Student: What surface of the target does the binder cover?

Tutor: Mostly beta strands, where exposed aromatic side chains lie beside a polar patch. The target is an Sm domain-containing protein from the Asgard group, and the binder is a nanobody. Its CDR3 loop pairs with a strand edge, while CDR1, CDR2 and part of the framework cover the neighbouring face.

Student: Here are the sequences, each numbered sequentially rather than by an antibody scheme.

Target: MSMSSIPVNSLRKALNKQVIIRLKDNVRYKGKLVSFDQNMNVWLRESTEIIEDEEVASYGDIFVRGNNILFVQVNIEDYPA

Starting binder: QVQLQESGGGLVQAGGSLRLSCAASGRSISDYLMGWFRKAPGKEREFVAAITSDGGNTYYADSVKGRFAFSRDNAKNTVYLQMNSLKPEDTAVYYCVAADMSGPVVVLSKGSNYWGQGTQVTVSS

A model of the two together, with the target as the first chain:
């Protein structure tokens, strides 16, 4: 079984920066990447839940189980709509 | 159901070490994600470290990685946070948390988790 598609080096470079995590059910979480492991379990700080491109809730510190992650978007300095 | 009690805090000089303990009662800690958070004056509560129930995997905030080590002792139903090379910025009240891992996302800030009352760590410069 292959792991999530994002390289570990890209995640390491994103530590303490904003990322967006997309789950297999298409819910997304935006937050500061605090920590991760080789199974793609991640910890986010100052997180917000995104549903249908709208930030709908602030959740603070969250743990996201790696086996539910579809992908992680790094380098998110682009401008939200 | 789960009651958590922290201990081991205190005053320590910069560069020193402390070991925090979080003793659990009511349920086995092996059923829960265990974590440490800290709250410093004027700052929001922040994640420090976590350990999963199912693999013993540990996670650390970048600010403490390499200096703190999170471990557990199932026989004593207790988790420990070994804090080495302490810095003044580590000064905070440290809280232990136990969270159910049944869902894809665990929100550790929620009141429905089990929280200890906290133990003060003060690092003098």
């Amino acid at each position: 079984m292959s792991m999530s598609s994002i390289p570990v080096n890209s995640l390491r470079k994103a530590l303490n920066k904003q990322v967006i995590i997309r789950l297999k059910d298409n819910v997304r979480y935006k937050g500061k990447l605090v920590s991760f492991d080789q199974n793609m379990n991640v910890w986010l700080r100052e997180s917000t839940e995104i549903i249908e491109d709208e930030e709908v809730a602030s959740y603070g510190d969250i743990f996201v189980r790696g086996n539910n992650i579809l992908f992680v978007q790094v380098n998110i300095e682009d401008y939200p709509a | 159901q789960v009651q958590l009690q922290e201990s081991g805090g205190g005053l320590v000089q910069a560069g020193g070490s402390l070991r925090l303990s979080c003793a659990a009662s009511g349920r086995s800690i092996s059923d829960y994600l265990m974590g440490w958070f800290r709250k410093a004056p004027g700052k929001e509560r922040e994640f420090v470290a976590a350990i999963t129930s199912d693999g013993g995997n540990t996670y650390y905030a970048d600010s403490v990685k390499g200096r703190f080590a999170f471990s557990r002792d199932n026989a004593k139903n207790t988790v420990y946070l070994q804090m080495n090379s302490l810095k003044p910025e580590d000064t905070a009240v440290y809280y232990c948390v136990a969270a159910d891992m049944s869902g894809p996302v665990v929100v550790l800030s929620k009141g429905s988790n089990y929280w200890g009352q906290g133990t003060q760590v003060t690092v003098s410069s």

Tutor: Every structure and outcome here is a computed prediction, and real binding may differ. Swaps are always in the binder. Each trial is compared with the reference, the best design so far.

Student: The first trial makes L33F, A50W, T52I and V107A. Leu33, Ala50 and Thr52 cover the target's Trp43 and Phe63, and Val107 meets its Tyr59 and Ile62. Is this binder predicted to be stickier?

Tutor: No, less sticky, and it has no reliable pose. Three larger side chains may crowd the target's aromatic pair.

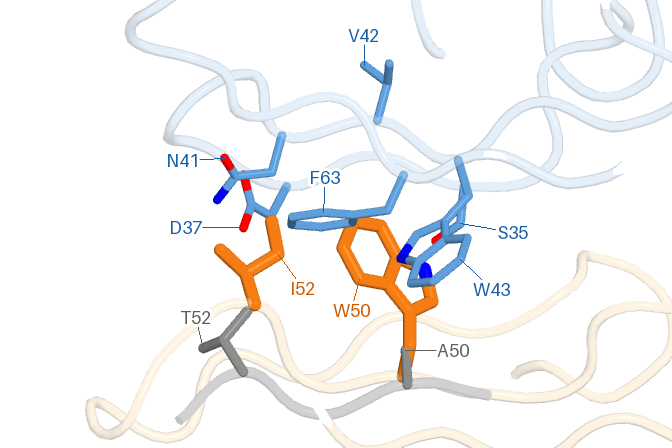
T52I and A50W laid onto the reference pose near target Trp43 and Phe63, with old side chains gray, new ones orange and target residues blue. Each close-up shows one of several predicted models, with close polar atoms joined by dashes; only those that persist from model to model count as bonds in the text.

Student: Next come T52I, N57S, V106L and V107I. Thr52 and Val106 touch target Phe63, Asn57 grazes its Asp37 and Asn39, and Val107 meets its Tyr59 and Ile62. Is predicted binding impaired?

Tutor: Yes, impaired, with the placement uncertain. Val106 also pairs backbones with the target, and leucine may hold that strand shape less well than valine.

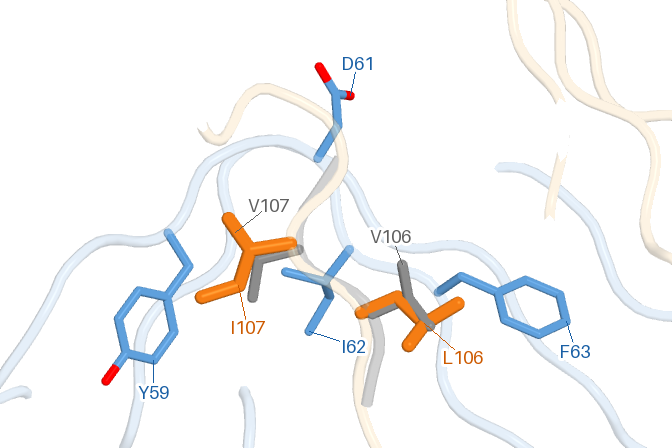
V106L and V107I beside target Tyr59, Ile62 and Phe63.

Student: Take A50V, Y59Q, G103F and L108H. Ala50 and Leu108 touch target Trp43, and Gly103 brushes its Arg65. The binder's Tyr59 rests on the target's aromatic pair and hydrogen-bonds to its Asp37 and Asn41. Does computed binding rise?

Tutor: No, it falls sharply, and no convincing pose emerges. Losing the ring at 59 and making 108 polar could both weaken the packing.

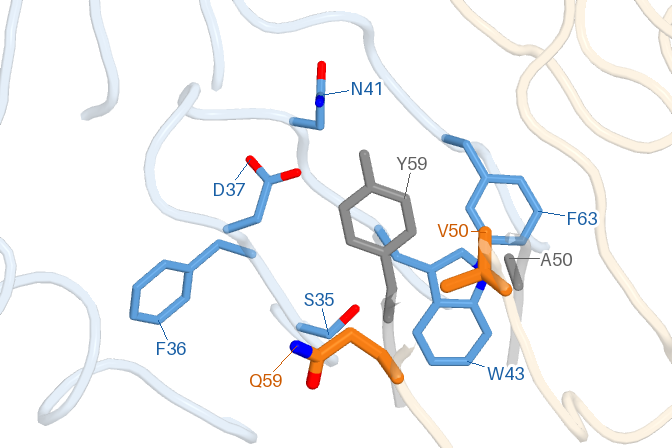
Y59Q and A50V near target Asp37, Trp43 and Phe63.

Student: Would I regret ordering L33Y, N57S, P104R and S109G? Leu33 covers the target's aromatic pair and Asn57 skims its Asp37. Pro104 and Ser109 hydrogen-bond to the backbones of its Arg65 and Tyr59, respectively.

Tutor: Probably; predicted binding gets worse, without a dependable pose. Arginine might be repelled by target Arg65, and glycine removes the serine hydroxyl.

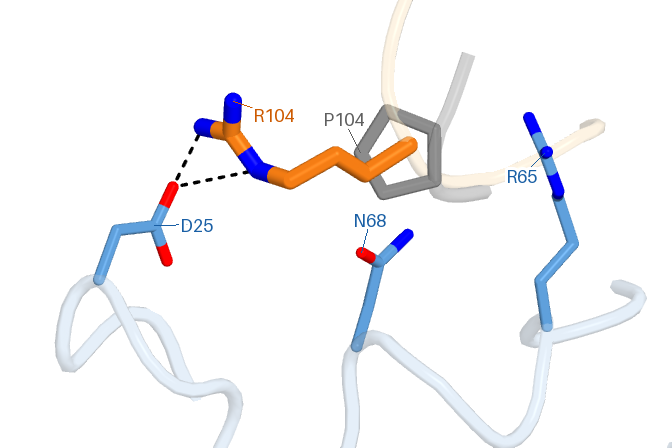
P104R near target Asp25, Arg65 and Asn68.

Student: Now L33D, Y59H, G103Y and L108V. The binder's Leu33, Tyr59 and Leu108 all touch target Trp43, and Gly103 brushes its Arg65. Is predicted affinity better than the reference's?

Tutor: No, far poorer, and the pose is unresolved. Burying aspartate against aromatic rings is a plausible cost, though no single swap can be blamed.

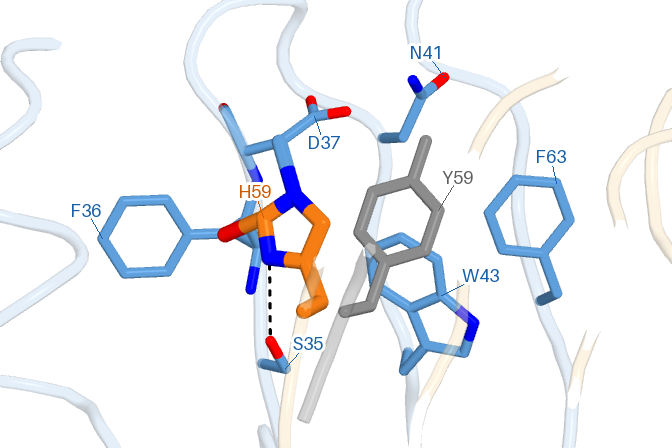
Y59H near target Ser35, Asp37 and Trp43.

Student: In S102N with G103M, Ser102 has no steady contact and Gly103 only brushes target Arg65. True or false: the pair would cost some predicted binding.

Tutor: True, binding is lost, as is a trustworthy pose. The contacts don't explain it; perhaps the loop needs glycine's flexibility.

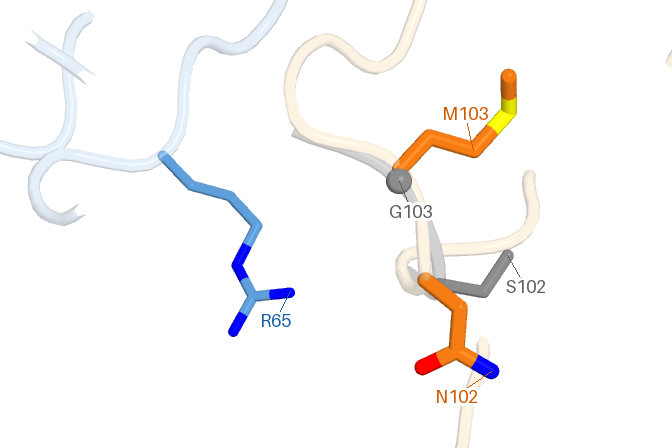
G103M and S102N beside target Arg65.

Student: Consider N57S, V106I, V107I and L108F. Asn57 skims target Asp37, the valines meet its Tyr59, Ile62 and Phe63, and Leu108 touches its Trp43 and pairs backbones with its Asp61. Stickier in the model?

Tutor: Yes, stickier, and this becomes the reference. Ser57 hydrogen-bonds to target Asp37, the isoleucines keep the valines' contacts, and Phe108 now also packs against target Asp61 and Ile62. Larger hydrophobic side chains probably fill the interface better while preserving the strand pairing, though the swaps share the credit.

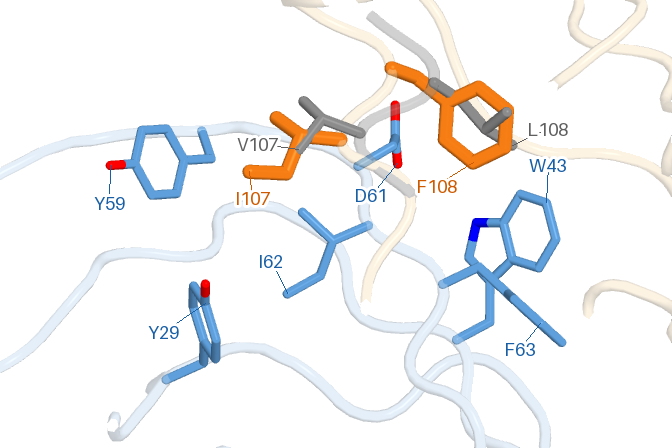
L108F and V107I among target Trp43, Tyr59, Asp61 and Ile62.

Student: What about L33F with F108L? Leu33 now touches target Phe63, and Phe108 lies against its Trp43, Asp61 and Ile62. Is computed binding impaired?

Tutor: Yes, impaired. Phe33 still touches target Phe63, but Leu108 meets only that ring and loses the backbone bond to target Asp61. Neighbouring contacts shift too, suggesting that the binder sits differently.

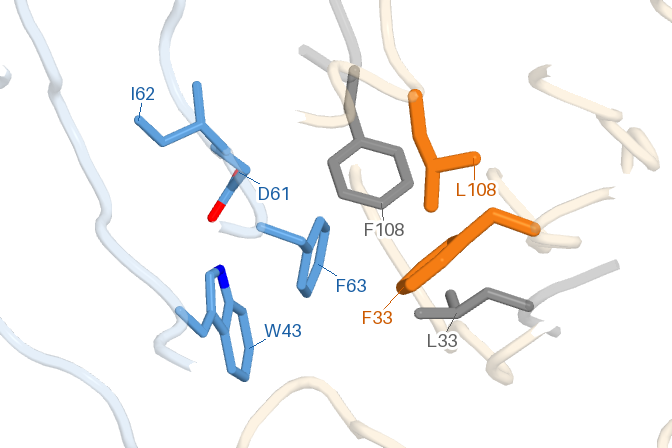
F108L and L33F near target Trp43, Asp61 and Phe63.

Student: Then S102N and P104A. Ser102 grazes target Arg65, while Pro104 pairs backbones with it and touches the target's Asn68. Does predicted binding rise?

Tutor: No, it falls. Ala104 keeps proline's contacts and Asn102 has no steady partner, a difference too small to explain the result.

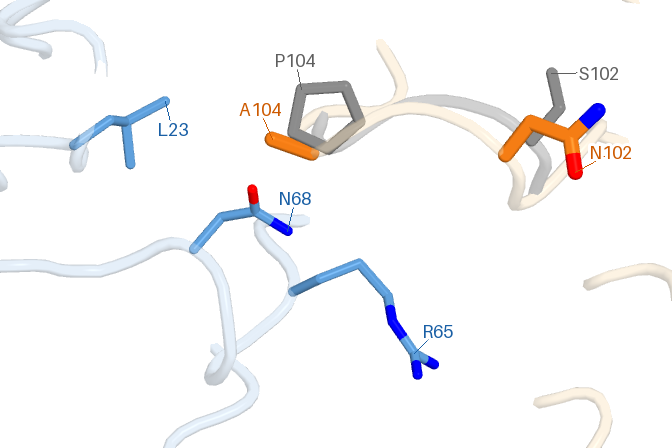
P104A and S102N near target Arg65 and Asn68.

Student: Would I regret ordering G55D with P104A? Gly55 has no steady contact, and Pro104 meets target Arg65 and Asn68.

Tutor: Probably; expected binding gets much worse, and the pose is in doubt. Aspartate might strain the CDR2 turn or bring negative charge too near target Asp37.

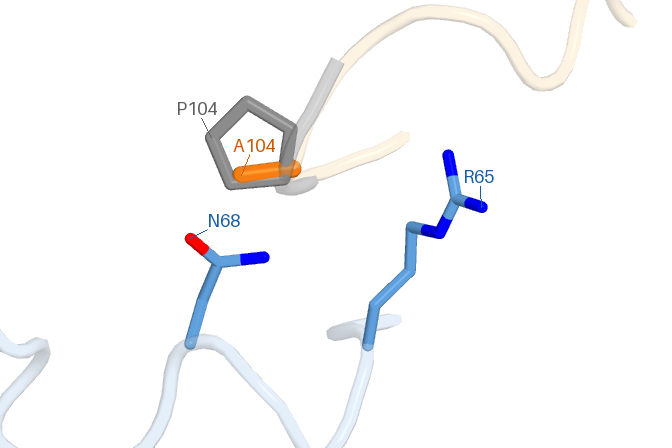
P104A beside target Arg65 and Asn68.

Student: Take L33V, F108Y, S109L and K110R. Leu33 touches target Phe63, Phe108 meets its Trp43, Asp61 and Ile62, and Ser109 and Lys110 engage its Tyr59. Does modelled affinity beat the reference's?

Tutor: No, it is far poorer, with no credible placement. Leucine cannot make serine's side-chain hydrogen bond, and tyrosine may bury an unpartnered hydroxyl.

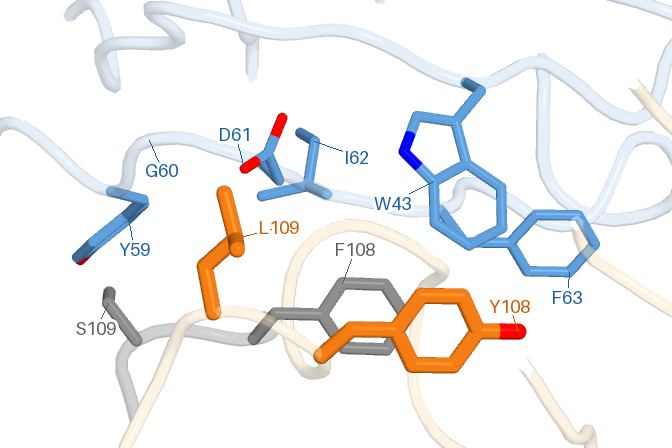
F108Y and S109L laid onto the reference pose near target Trp43, Tyr59 and Asp61.

Student: In L33F with Y59I, Leu33 touches target Phe63. The binder's Tyr59 packs against target Ser35, Phe36, Asp37 and Phe63, hydrogen-bonding to Asp37. True or false: predicted binding suffers.

Tutor: True, some is lost. Phe33 adds contact with target Trp43, and Ser57 bonds to its Asn39, but Ile59 gives up the hydrogen bond and the packing on its Ser35 and Phe36. That patch seems to prefer a polar ring.

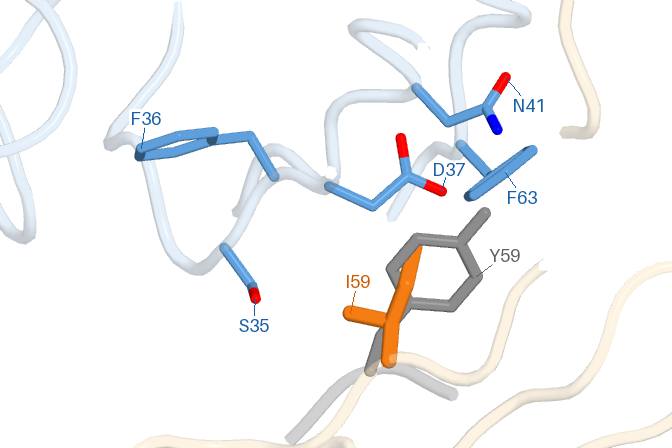
Y59I near target Ser35, Phe36 and Asp37.

Student: Next are P104F, I106R, F108I and K110T. The first three old residues pair backbones with target Arg65, Phe63 and Asp61, respectively, and Lys110 rests on its Tyr59. Stickier, by prediction?

Tutor: No, less sticky, and the pose changes. CDR3 now pairs with target Val72 and Val74, placing Arg106 near the like charge of target Lys24. Rewriting so much of the loop apparently favors another strand edge.

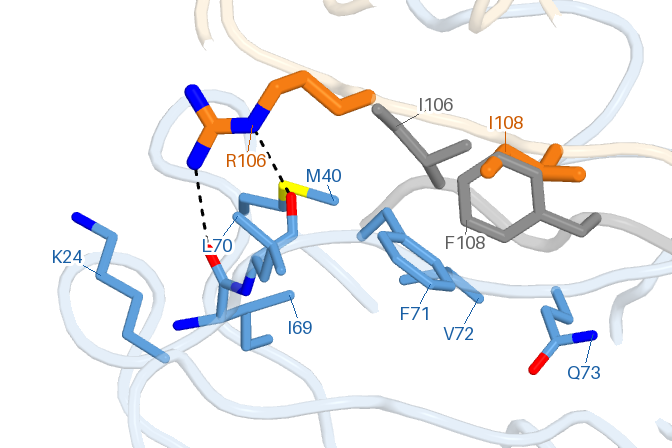
I106R and F108I near target Lys24, Phe71 and Val72, with the old binder laid onto the new pose.

Student: Consider A50S, S57D, Y59F and S102T. Ala50 touches target Trp43, the binder's Ser57 and Tyr59 hydrogen-bond to target Asp37, and Ser102 grazes its Arg65. Is predicted binding impaired?

Tutor: Yes, severely, and no firm pose is found. Target Asp37 would lose those donors and face another negative charge, a likely cause.

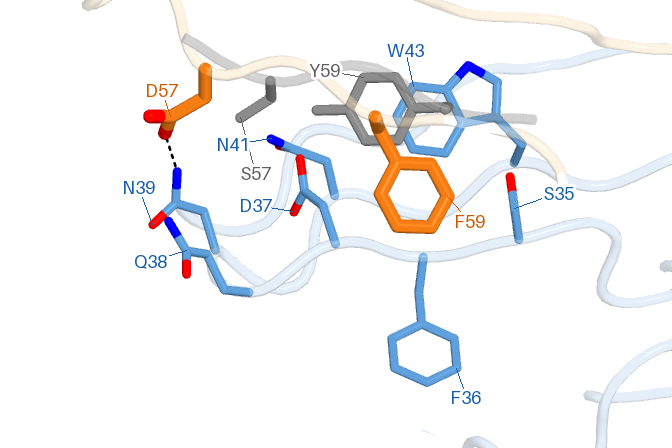
Y59F and S57D near target Ser35, Asp37 and Asn39.

Student: Now Y59H with P104A. The binder's Tyr59 hydrogen-bonds to target Asp37 and packs around it, and Pro104 meets target Arg65 and Asn68. Does computed binding rise?

Tutor: Yes, it rises greatly, giving a new reference. His59 keeps the packing and hydrogen-bonds to both target Ser35 and Asp37, while Ala104 keeps proline's contacts. Binder Asp62 bonds to target Asn16 and Met101 packs on its Arg65, although Ser57 now merely touches its Asp37.

Histidine's compact ring, with two nitrogens, plausibly suits this polar patch. Yet both swaps appeared earlier in losing combinations, so context matters and neither gets sole credit.

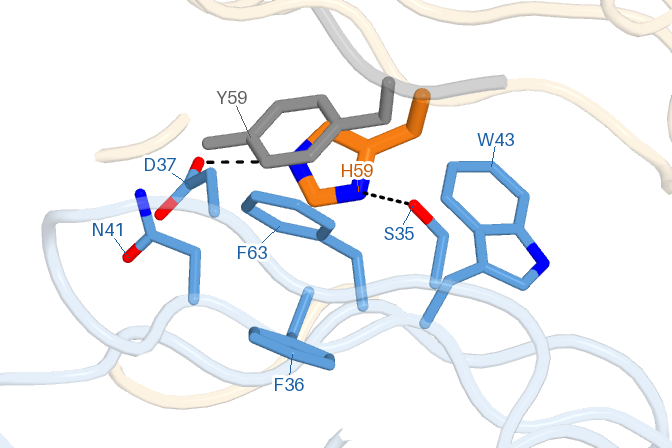
Y59H near target Ser35, Asp37 and Phe63.

Student: Would I regret ordering G55S with H59Y? Gly55 has no steady partner, and His59 hydrogen-bonds to target Ser35 and Asp37.

Tutor: Probably; predicted binding gets far worse. The binder's Ser55, Ser57 and Tyr59 all bond to target Asp37, but the bond to its Ser35 disappears. This suggests histidine's fit matters more than extra donors for Asp37, though losing the glycine may also hurt.

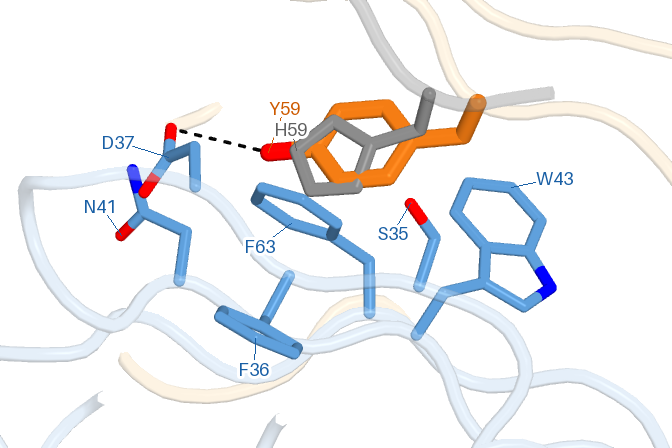
H59Y near target Ser35, Asp37 and Trp43.

Student: Take M101L, V105I, F108Y and K110G. Met101 meets target Phe63 and Arg65, and Val105 its Tyr29, Ile62 and Val64. Phe108 lies against the target's aromatic pair, and Lys110 on its Tyr59. Better predicted affinity than the reference?

Tutor: No, much poorer, with no reliable pose. Tyrosine at 108 is again a suspect, but glycine also removes packing, and the other swaps may fit badly.

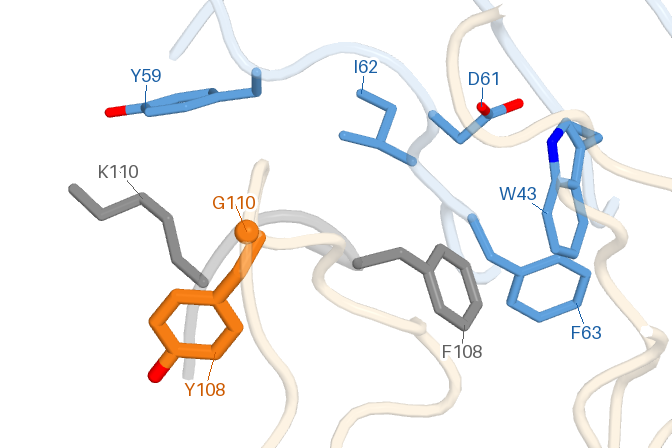
F108Y and K110G laid onto the reference pose near target Trp43, Tyr59 and Asp61.

Student: In A104W with I107R, Ala104 meets target Arg65 and Asn68, and Ile107 its Tyr59 and Ile62. True or false: these would cost modelled binding.

Tutor: False; it is about the same, and the reference stays. Trp104 also reaches target Leu23, Lys24 and Asp25. Arg107 hydrogen-bonds to target Tyr59 but leaves its Ile62, and the hydrogen bonds from binder Asp62, Phe108 and Ser109 vanish. Gains and losses may cancel.

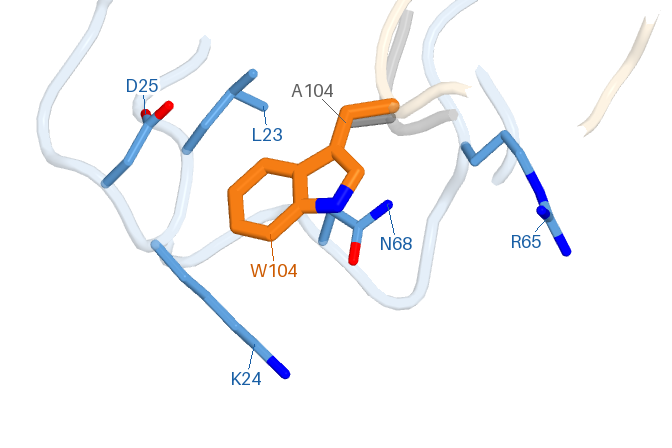
A104W near target Leu23, Lys24, Asp25 and Asn68.

Student: Then T52I, D54S, H59Y and G111P. Thr52 touches target Phe63, Asp54 grazes its Asn39 and Asn41, His59 bonds to its Ser35 and Asp37, and Gly111 has no steady contact. Is this predicted to be stickier?

Tutor: No, far less sticky. Ile52 adds target Trp43, while Ser54 and Pro111 have no steady partners. The binder's Tyr59 shifts to target Val34, Trp43 and Arg45 without hydrogen bonds, and framework contacts are lost. Leaving the polar patch probably contributes.

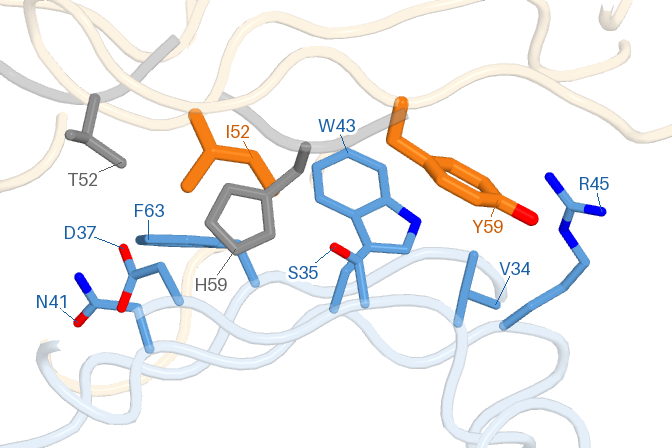
H59Y and T52I near target Val34, Trp43, Arg45 and Phe63.

Student: Which design is best overall?

Tutor: The one carrying N57S, Y59H, P104A, V106I, V107I and L108F. It is predicted to bind far better than the start, with a confidently modelled interface.

Final binder: QVQLQESGGGLVQAGGSLRLSCAASGRSISDYLMGWFRKAPGKEREFVAAITSDGGSTHYADSVKGRFAFSRDNAKNTVYLQMNSLKPEDTAVYYCVAADMSGAVIIFSKGSNYWGQGTQVTVSS

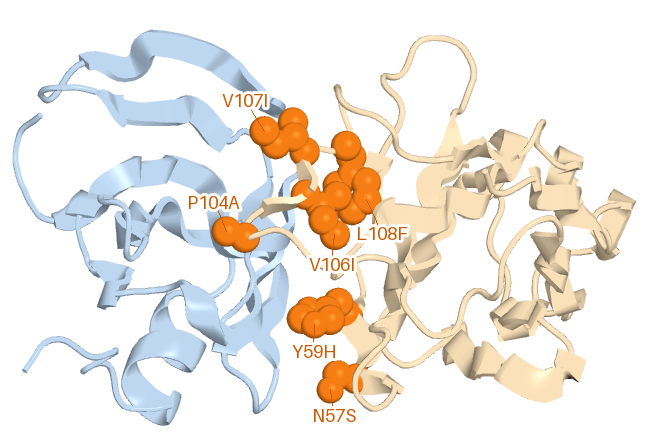
The final complex, with the target pale blue, the binder pale orange and side chains changed from the start as orange spheres.

Student: So what does this target want from a binder?

Tutor: The predictions favor a CDR3 strand whose positions 104, 106 and 108 pair backbones with target Arg65, Phe63 and Asp61. They favor branched hydrophobic side chains at 105 to 107, against target Tyr29, Tyr59 and Ile62 to Val64, and phenylalanine at 108 against its Trp43. Serine at 109 and lysine at 110 engage target Tyr59. Position 104 has alanine, though tryptophan is tolerated alongside Arg107.

In CDR2, they favor histidine at 59, bonding to target Ser35 and Asp37, with serine at 57. The binder's modest Leu33, Ala50 and Thr52 cover the target's aromatic pair, helped by framework Phe37 and Phe47.

With the caveat that swaps always came in groups, the predictions argue against crowding that pair, putting acidic residues near target Asp37, replacing the binder's Gly55 or Gly103, and using tyrosine at 108.